How does a small protein hold on to a long helical surface where greasy side chains alternate with charges and amides? It has to cover the hydrocarbon without leaving polar groups cut off from both water and partners. That was the problem posed by our target, a LemA family protein from Enterobacterales, possibly a single domain of it.

The target sequence was: MVQERQKNNIIPNLEKVVEQYRQHEASLFEKITELRSSLKQLNTDNVDLKTLADTQAKTTMLLNGLYAVAENYPDLKASQVFNNLMAEITEQQENIGAAIRIFNQNVEAFNNGIEVFP

The starting design, an 87-residue minibinder, was: SESESDDKKALKQFRKAAESSDDDDDSDYESEGFSNEEVIKAVKIIAKRMDKLLDELVKELVKFFGGNDDDEEYYRKILDSFLSDDQ

The two are predicted to dock like this:
């Protein structure tokens, strides 16, 4: 019966230590959650420049976090599935940048009263 | 599916238009301004593709993080939280 008390003391302390080592991993999942929330805003009929810029920034933060964490996981860094995902996410970041540029071009054309190319 | 192929093609054209691609004027893909409706449509494609990529990313991360035998239930909950719309 004494082991129940020590088990309780050991389990909370072990979880705290594991949680400290996993802060970078947990941060990745938080970044994924935040990016998914931002993508929900993009998947509406009322997309604006601020939401696009937020999504672009969150994608960059996720990619940077992924590169940093992968340094501690050689098998993940070597994973072809992981590297393909990184490349595809980077492509979507470029697509978000394209959306921002076209959105800005349309606003400038409208404000100047100039027709967009014939 | 055919929808996915059309989405990739649309996004490639979208990116070309954003570069103001007067460098390389291919007659088949003359650079024209995208309307706001077309931009919204492309953004929805981007969001859908990214959401799918994030699902696959979570699966891959858990495969390698969970392999350390630290906490199987923790990573199983992460998978269920991020990937399940069937439940």
């Amino acid at each position: 019966m004494v082991q129940e008390r020590q088990k309780n003391n050991i389990i909370p302390n072990l979880e705290k230590v594991v949680e400290q080592y996993r802060q970078h991993e947990a941060s990745l999942f938080e970044k994924i959650t935040e990016l998914r929330s931002s993508l929900k805003q993009l998947n509406t009929d009322n997309v604006d420049l601020k939401t696009l810029a937020d999504t672009q920034a969150k994608t960059t933060m996720l990619l940077n976090g992924l590169y940093a964490v992968a340094e501690n996981y050689p098998d993940l860094k070597a994973s072809q599935v992981f590297n393909n995902l990184m490349a595809e996410i980077t492509e979507q970041q470029e697509n978000i940048g394209a959306a921002i540029r076209i959105f800005n071009q349309n606003v400038e054309a409208f404000n100047n009263g100039i027709e967009v190319f014939p | 599916s055919e929808s996915e192929s059309d989405d990739k093609k649309a996004l490639k054209q979208f990116r070309k238009a954003a570069e103001s691609s007067d460098d390389d004027d291919d007659s088949d893909y003359e650079s024209e301004g995208f309307s706001n409706e077309e931009v919204i449509k492309a953004v929805k494609i981007i969001a859908k593709r990214m959401d799918k990529l994030l699902d696959e990313l979570v699966k891959e991360l858990v495969k390698f993080f969970g392999g350390n035998d630290d906490d199987e239930e923790y990573y199983r909950k992460i998978l269920d939280s991020f990937l399940s719309d069937d439940q």

Every structure and every verdict on binding here came from prediction, and none was measured.

The binder had three helices, with the long second one lying along the target and the other two touching near either end. Each step applied several edits to the running best, initially the starting design.

The first step was K12R/V39T/A47V/D70G, and its predicted effect was neutral. Binder Thr39 kept the valine's contact with target Ile102 and added Phe103. Binder Val47, larger than alanine, reached beyond target Leu39 to Leu42 and Asn43. Binder positions 12 and 70 stayed clear of the interface. The extra contact brought no advantage, and the edits were dropped.

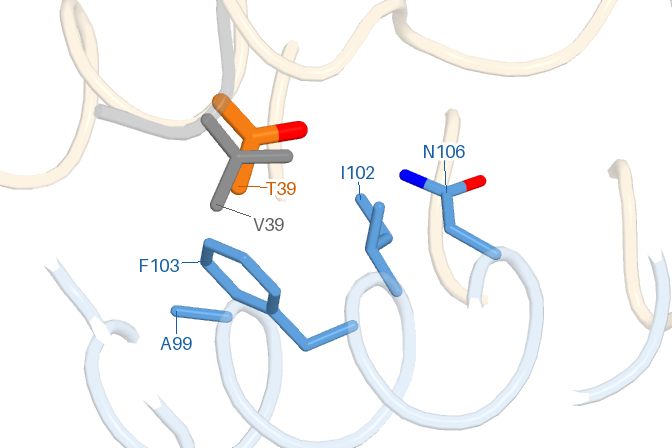
V39T beside target Ile102 and Phe103, with the old side chain gray, the new one orange and target residues blue. These views use one predicted model apiece and draw its polar contacts as dashes; the text follows the consensus of the predictions, so the two can differ.

Next came A17V/K44R/R49Y/V62P, with no appreciable predicted effect. Binder Arg44 preserved the salt bridge to target Asp45 but gave up packing against Asn43 and Thr44. The binder's Tyr49 and Pro62 still met target Gln92 and Phe29, respectively, and its Val17 only grazed target Ile102. Proline usually strains a helix, and the contacts did not explain why it was tolerated.

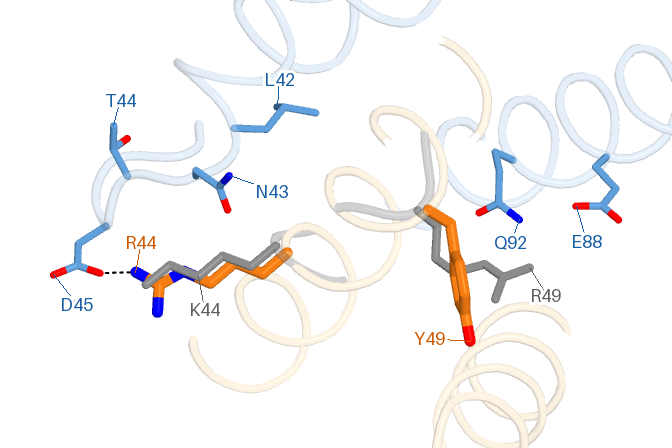
K44R and R49Y with target Asn43, Asp45, Glu88 and Gln92.

V39T/A47V/D51A/D70G also came out neutral. The edits repeated from the first step made the same contacts as before. The newcomer, binder Ala51, surrendered the aspartate's salt bridge and backbone hydrogen bond with target Arg36, and merely brushed Leu39. That suggested the acid was dispensable.

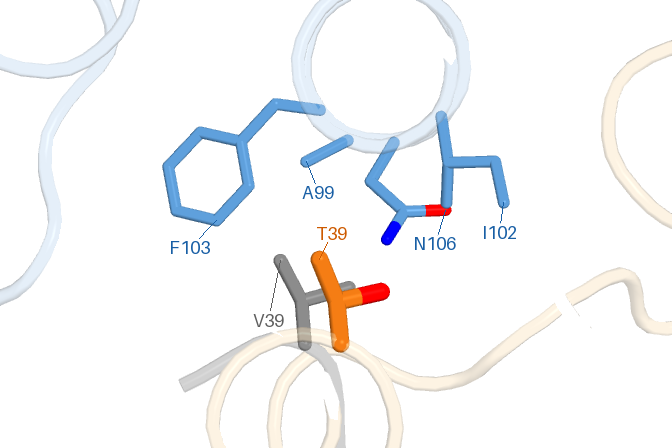
V39T among target Ala99, Ile102, Phe103 and Asn106.

With A47K/L53I/F65W/Y74V, the prediction hardly moved. Binder Lys47 traded packing on target Leu39 for hydrogen bonds to the backbone of Leu39 and Leu42, while binder Ile53 stayed against target Glu88 and Ile89. Binder Trp65 covered much the same hydrophobic patch as phenylalanine but left target Glu25, and the shorter Val74 of the binder lost target Arg22. The starting design remained the running best.

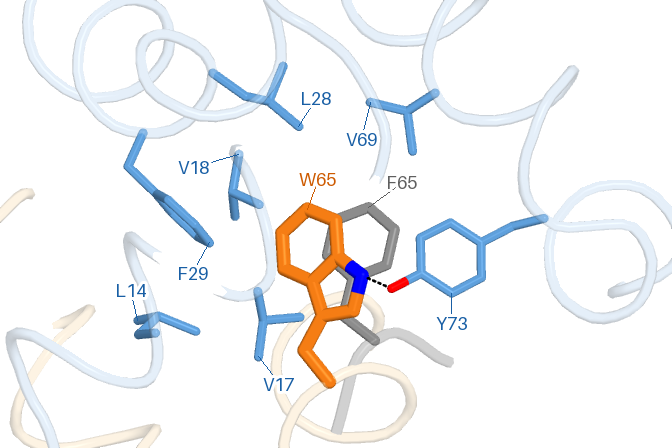
F65W with target Leu28, Phe29, Val69 and Tyr73.

Then came F14L/A17K/S21L/D51M, and the predicted effect was positive. Binder Leu14 retained target Ala98, Ala99 and Ile102 and added Asn95. Binder positions 17 and 21 had lacked steady contacts; now Lys17 lay against target Ile102, and binder Leu21 against target Arg101, Ile102 and Gln105. On the second helix, binder Met51 exchanged the salt bridge to target Arg36 for packing on Leu39, Lys40 and Asn43.

A plausible reading was that longer side chains covered more hydrocarbon, which even arginine and lysine offer along their stems. No single edit could take the credit, and all four entered the new running best.

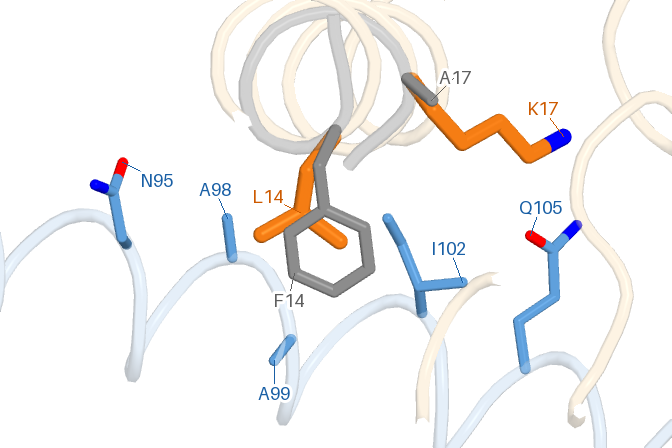
F14L and A17K facing target Asn95, Ala98, Ala99 and Ile102.

On that design, L53V/L57Y/F65K/F82Q had a neutral predicted effect. Binder Val53 added target Leu85, and binder Tyr57 swapped target Leu66 for Leu28 and Val81. Binder Lys65 left the hydrophobic patch to touch target Val18 and form a salt bridge with Glu25. Binder Gln82 lost the ring's packing, making only a backbone hydrogen bond with target Arg36. New polar contacts may have offset lost burial.

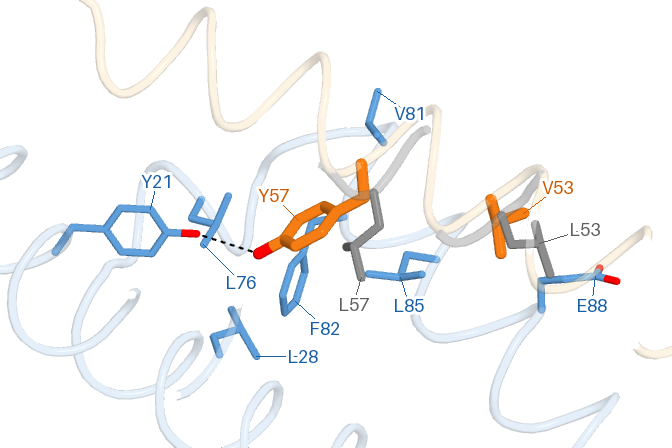
L57Y and L53V near target Leu28, Val81, Phe82 and Leu85.

The step L14I/R49H/D55T/F64V left the prediction level. Binder Ile14 lost target Asn95 and Ala99, binder Val64 lost target Ser79, and binder His49 stayed on target Gln92. Binder Thr55 gave up the aspartate's salt bridge to target Arg36, so another charge pair with that arginine appeared expendable.

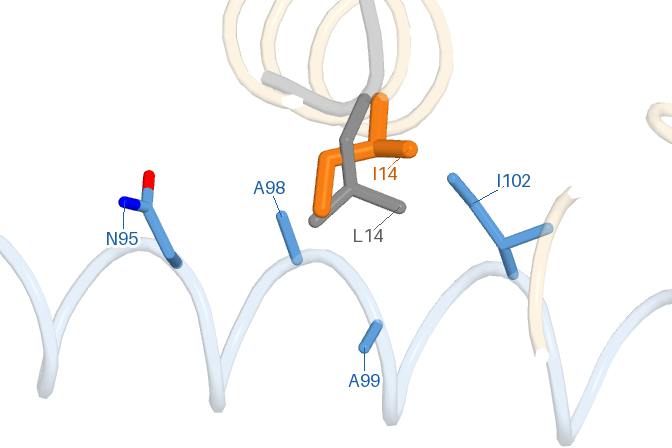
L14I against target Asn95, Ala98, Ala99 and Ile102.

For L14I/K17Y/A18S/V58F, the predicted effect was again neutral. Binder Tyr17 took over the lysine's contact with target Ile102. The others each covered less: binder Ile14, Ser18 and Phe58 lost target Asn95, Ile102 and Ile32, respectively, with the new phenyl ring resting on target Phe29 alone. A bigger side chain did not automatically reach more neighbors.

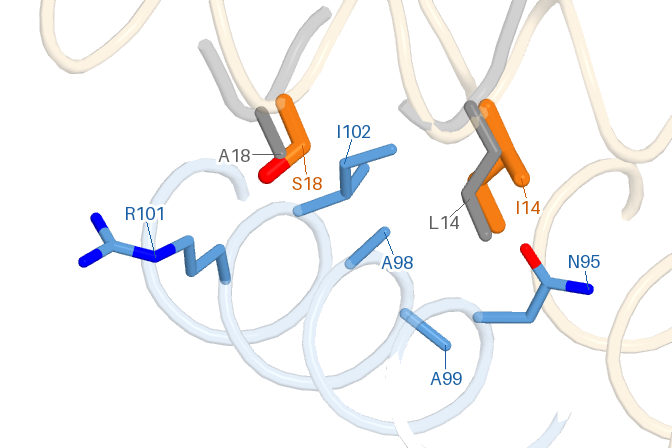
L14I and A18S alongside target Ala98, Arg101 and Ile102.

K48H/L54W/V58Y/D85W made no real predicted difference. Binder Trp54 left target Arg36 and stretched to Leu62, Leu66 and Ile89, while binder Tyr58 kept the valine's partners. However, binder His48 drew away from target Asn43, and binder Trp85 replaced salt bridges to target Arg36 and Lys40 with packing on Arg36. The gains and losses may have cancelled.

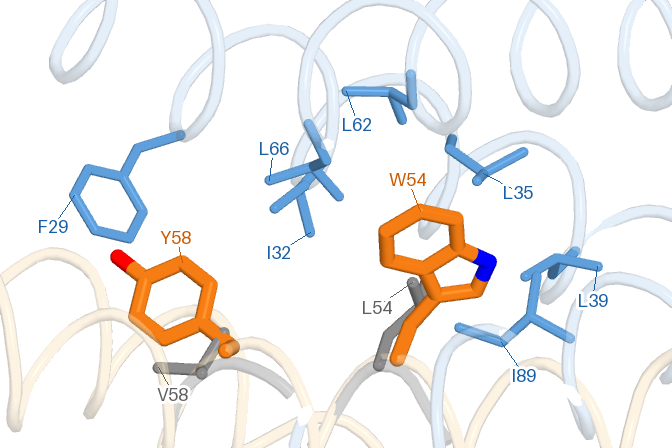
L54W and V58Y amid target Phe29, Ile32, Leu62, Leu66 and Ile89.

After I40V/R49V/L57E/D85E, the prediction was essentially unchanged. The binder's new valines kept their predecessors' contacts with target Val47 and Gln92, while its Glu85 only skimmed target Arg36 and Lys40. Binder Glu57 lost target Ile32 but stayed among Leu66, Phe82 and Leu85. An acid in such oily company would normally be costly, and the contacts left its acceptance unexplained.

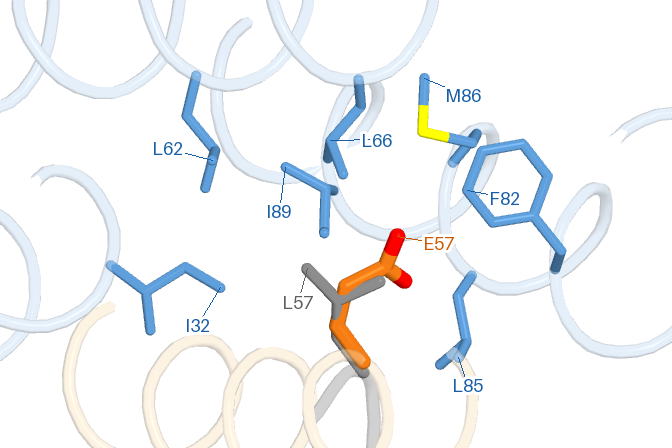
L57E surrounded by target Ile32, Leu66, Phe82 and Leu85.

V43M/E56D/E60Q/D71R was likewise neutral. Binder Met43 extended its reach to target Ala99, and binder Asp56 stayed on target Leu85. Binder Gln60 kept target Val81 but lost Phe82 and the hydrogen bond to Ser79. Binder Arg71 gave up a hydrogen bond to target Tyr21 and settled against Arg22, where like charges may have undone any packing benefit.

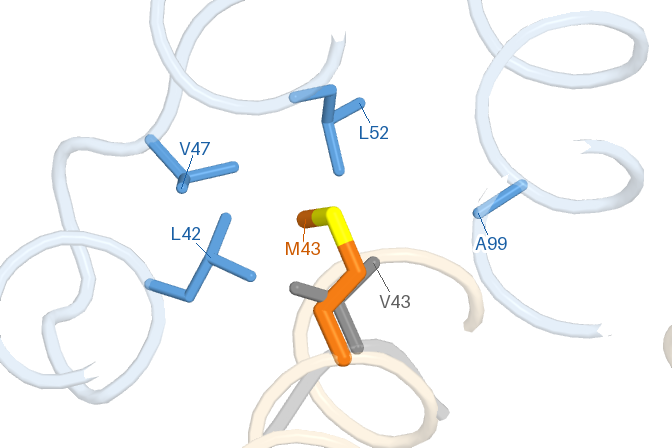
V43M with target Leu42, Val47, Leu52 and Ala99.

The predicted effect of A18G/M50L/D85A/D86N was negligible. Binder Leu50 matched methionine on target Leu39, Ile89 and Gln92, as a similarly sized hydrophobe might. Binder Gly18 traded the methyl's packing for a backbone hydrogen bond with target Arg101. Binder Ala85 forfeited the salt bridges to target Arg36 and Lys40, and binder Asn86 made only glancing contact.

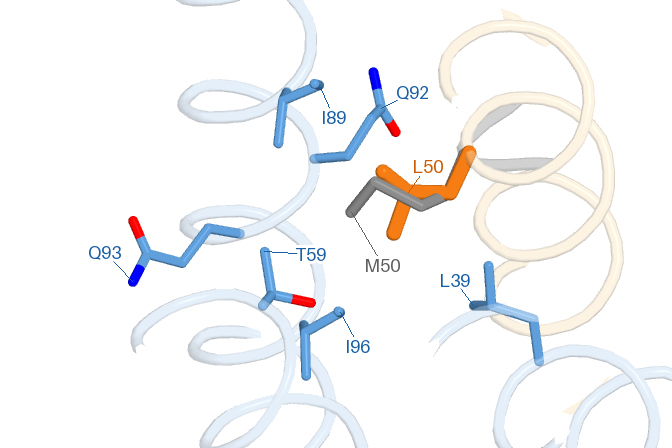
M50L among target Leu39, Thr59, Ile89 and Gln92.

V39D/K44N/D55Y/E56D followed, with a neutral result. Binder Asp39 held target Phe103 but lost Ile102. Binder Asn44 replaced the salt bridge to target Asp45 with hydrogen bonds to the backbone of Leu42 and Thr44, apparently an acceptable exchange. Binder Tyr55 lost its link to target Arg36, while binder Asp56 still met target Leu85.

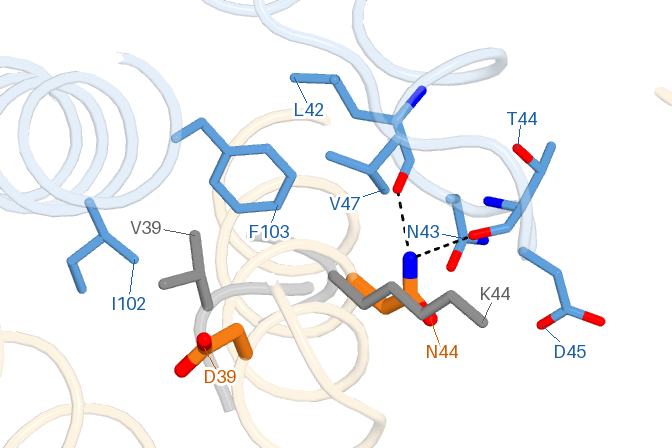
K44N and V39D near target Leu42, Thr44, Asp45 and Phe103.

N36D/L61V/F64R/Y75F neither raised nor lowered the prediction appreciably. Binder Asp36 lost the hydrogen bond to target Asn106. Binder Val61 withdrew from target Leu28, Leu66 and Leu76, keeping only Phe29, which binder Phe75 also continued to touch. Binder Arg64 retained target Asp75 and Leu76 but not Ser79. The contacts gave no clear reason why these losses were absorbed. The running best was still the design from the fifth step.

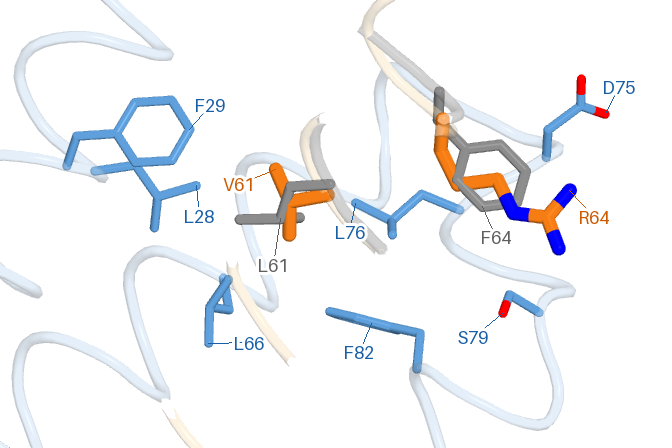
L61V and F64R with target Leu28, Phe29, Asp75 and Leu76.

For V58F/D69H/R76Q/F82Y, the predicted effect was positive. Binder Asp69 had made no steady contact, whereas histidine there hydrogen-bonded to target Glu25 and packed against it and Tyr73. Replacing an acid with a hydrogen-bond donor near a glutamate made chemical sense. Binder Tyr82 lost target Thr33 but kept Ile32 and Arg36, adding a hydrogen bond to the latter. Binder Phe58 covered target Phe29 and Ile32, as valine had, and binder Gln76 stayed off the interface.

V58F had already appeared in a neutral step, which hinted that the new hydrogen bonds mattered, though nothing isolated them. All four edits were carried into the running best.

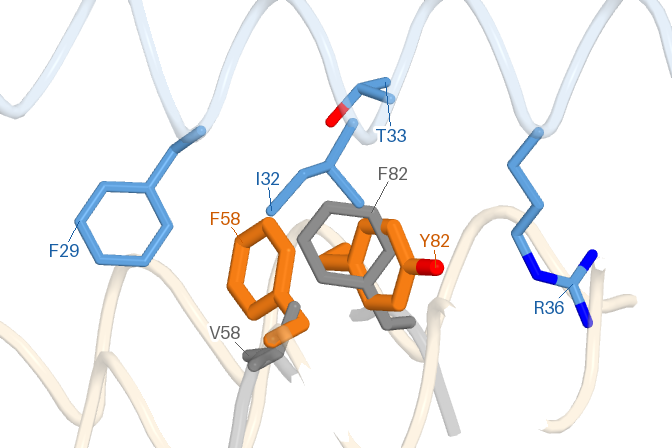
F82Y and V58F facing target Phe29, Ile32, Thr33 and Arg36.

L14F/L21S/M51D/Y82F restored four starting residues, and its predicted effect was negative. Binder Phe14 lost target Asn95. Binder Ser21 offered a hydrogen bond to target Gln105 in place of leucine's broad packing, and binder Asp51 scarcely reached target Arg36 and Leu39. Binder Phe82 kept its packing, but its hydrogen bond with target Arg36 now involved backbone. This supported the value of the replaced residues as a group, and they were retained.

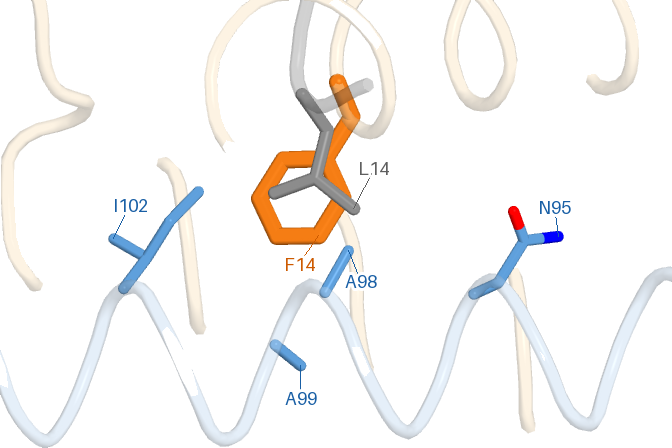
L14F beside target Asn95, Ala98, Ala99 and Ile102.

A47L/F58M/L61E/F65I also had a negative predicted effect. Binder Leu47 added target Leu42, and binder Met58 kept the ring's partners. But binder Glu61 lost target Leu76 and Phe82 while placing a charge against Leu28 and Phe29, and binder Ile65 abandoned target Phe29, Val69 and Tyr73. Binder positions 61 and 65 had each tolerated other changes, so the likely trouble was the poorly solvated acid, or thinning both contacts together. The running best stood.

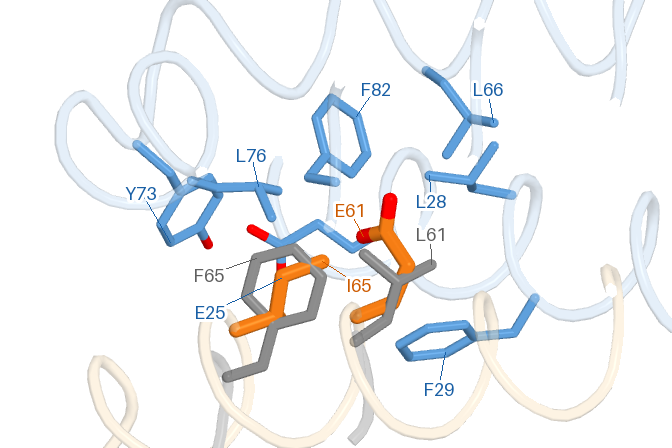
L61E and F65I with target Glu25, Leu28, Phe29, Tyr73 and Leu76.

With L11F/E60N/L61A/D71V, the predicted effect came out negative. Binder Phe11 settled more fully on target Gln92 and Asn95, and binder Asn60 exchanged target Leu85 for Phe82. Binder Ala61 fell short of target Leu28 and Leu76, while binder Val71 traded a salt bridge to target Arg22 for contact with Val18. Alanine may have left a gap where valine had earlier sufficed, although the lost charge pair could also have contributed. These edits were discarded.

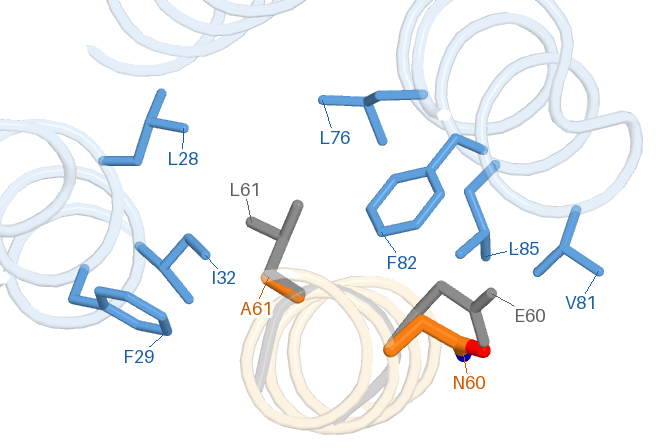
L61A and E60N near target Leu28, Phe29, Val81 and Phe82.

The best design overall therefore combined F14L/A17K/S21L/D51M with V58F/D69H/R76Q/F82Y. Relative to the start, the predicted effect was large and positive, and the interface was modelled with confidence.

Its sequence was: SESESDDKKALKQLRKKAESLDDDDDSDYESEGFSNEEVIKAVKIIAKRMMKLLDELFKELVKFFGGNHDDEEYYQKILDSYLSDDQ

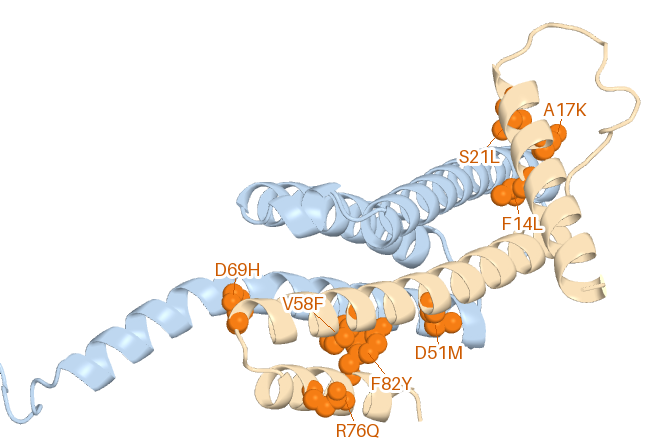
The whole final complex, with the target pale blue, the binder pale orange and side chains that differ from the start as orange spheres.

So what did this target want? The predictions favored a hydrophobic stripe along the binder's second helix, through Val43, Met50, Leu54, Leu57, Phe58, Leu61 and Phe65, covering the target from Leu42 and Leu39 to Ile32 and Phe29. They favored widening that footprint with binder Leu14, Lys17 and Leu21 around target Ile102, together with binder Met51 by target Leu39. At the edges, they favored rings able to both pack and hydrogen-bond, namely binder His69 at target Glu25 and binder Tyr82 at target Arg36. Each of these gains came from a group of edits.

Individual salt bridges were often expendable, and added bulk alone was no guarantee of improvement. What the predictions disfavored were combinations that put short polar residues back at binder positions 21 and 51, or that placed an acid or a mere methyl group at binder position 61, against the hydrophobic patch around target Phe29.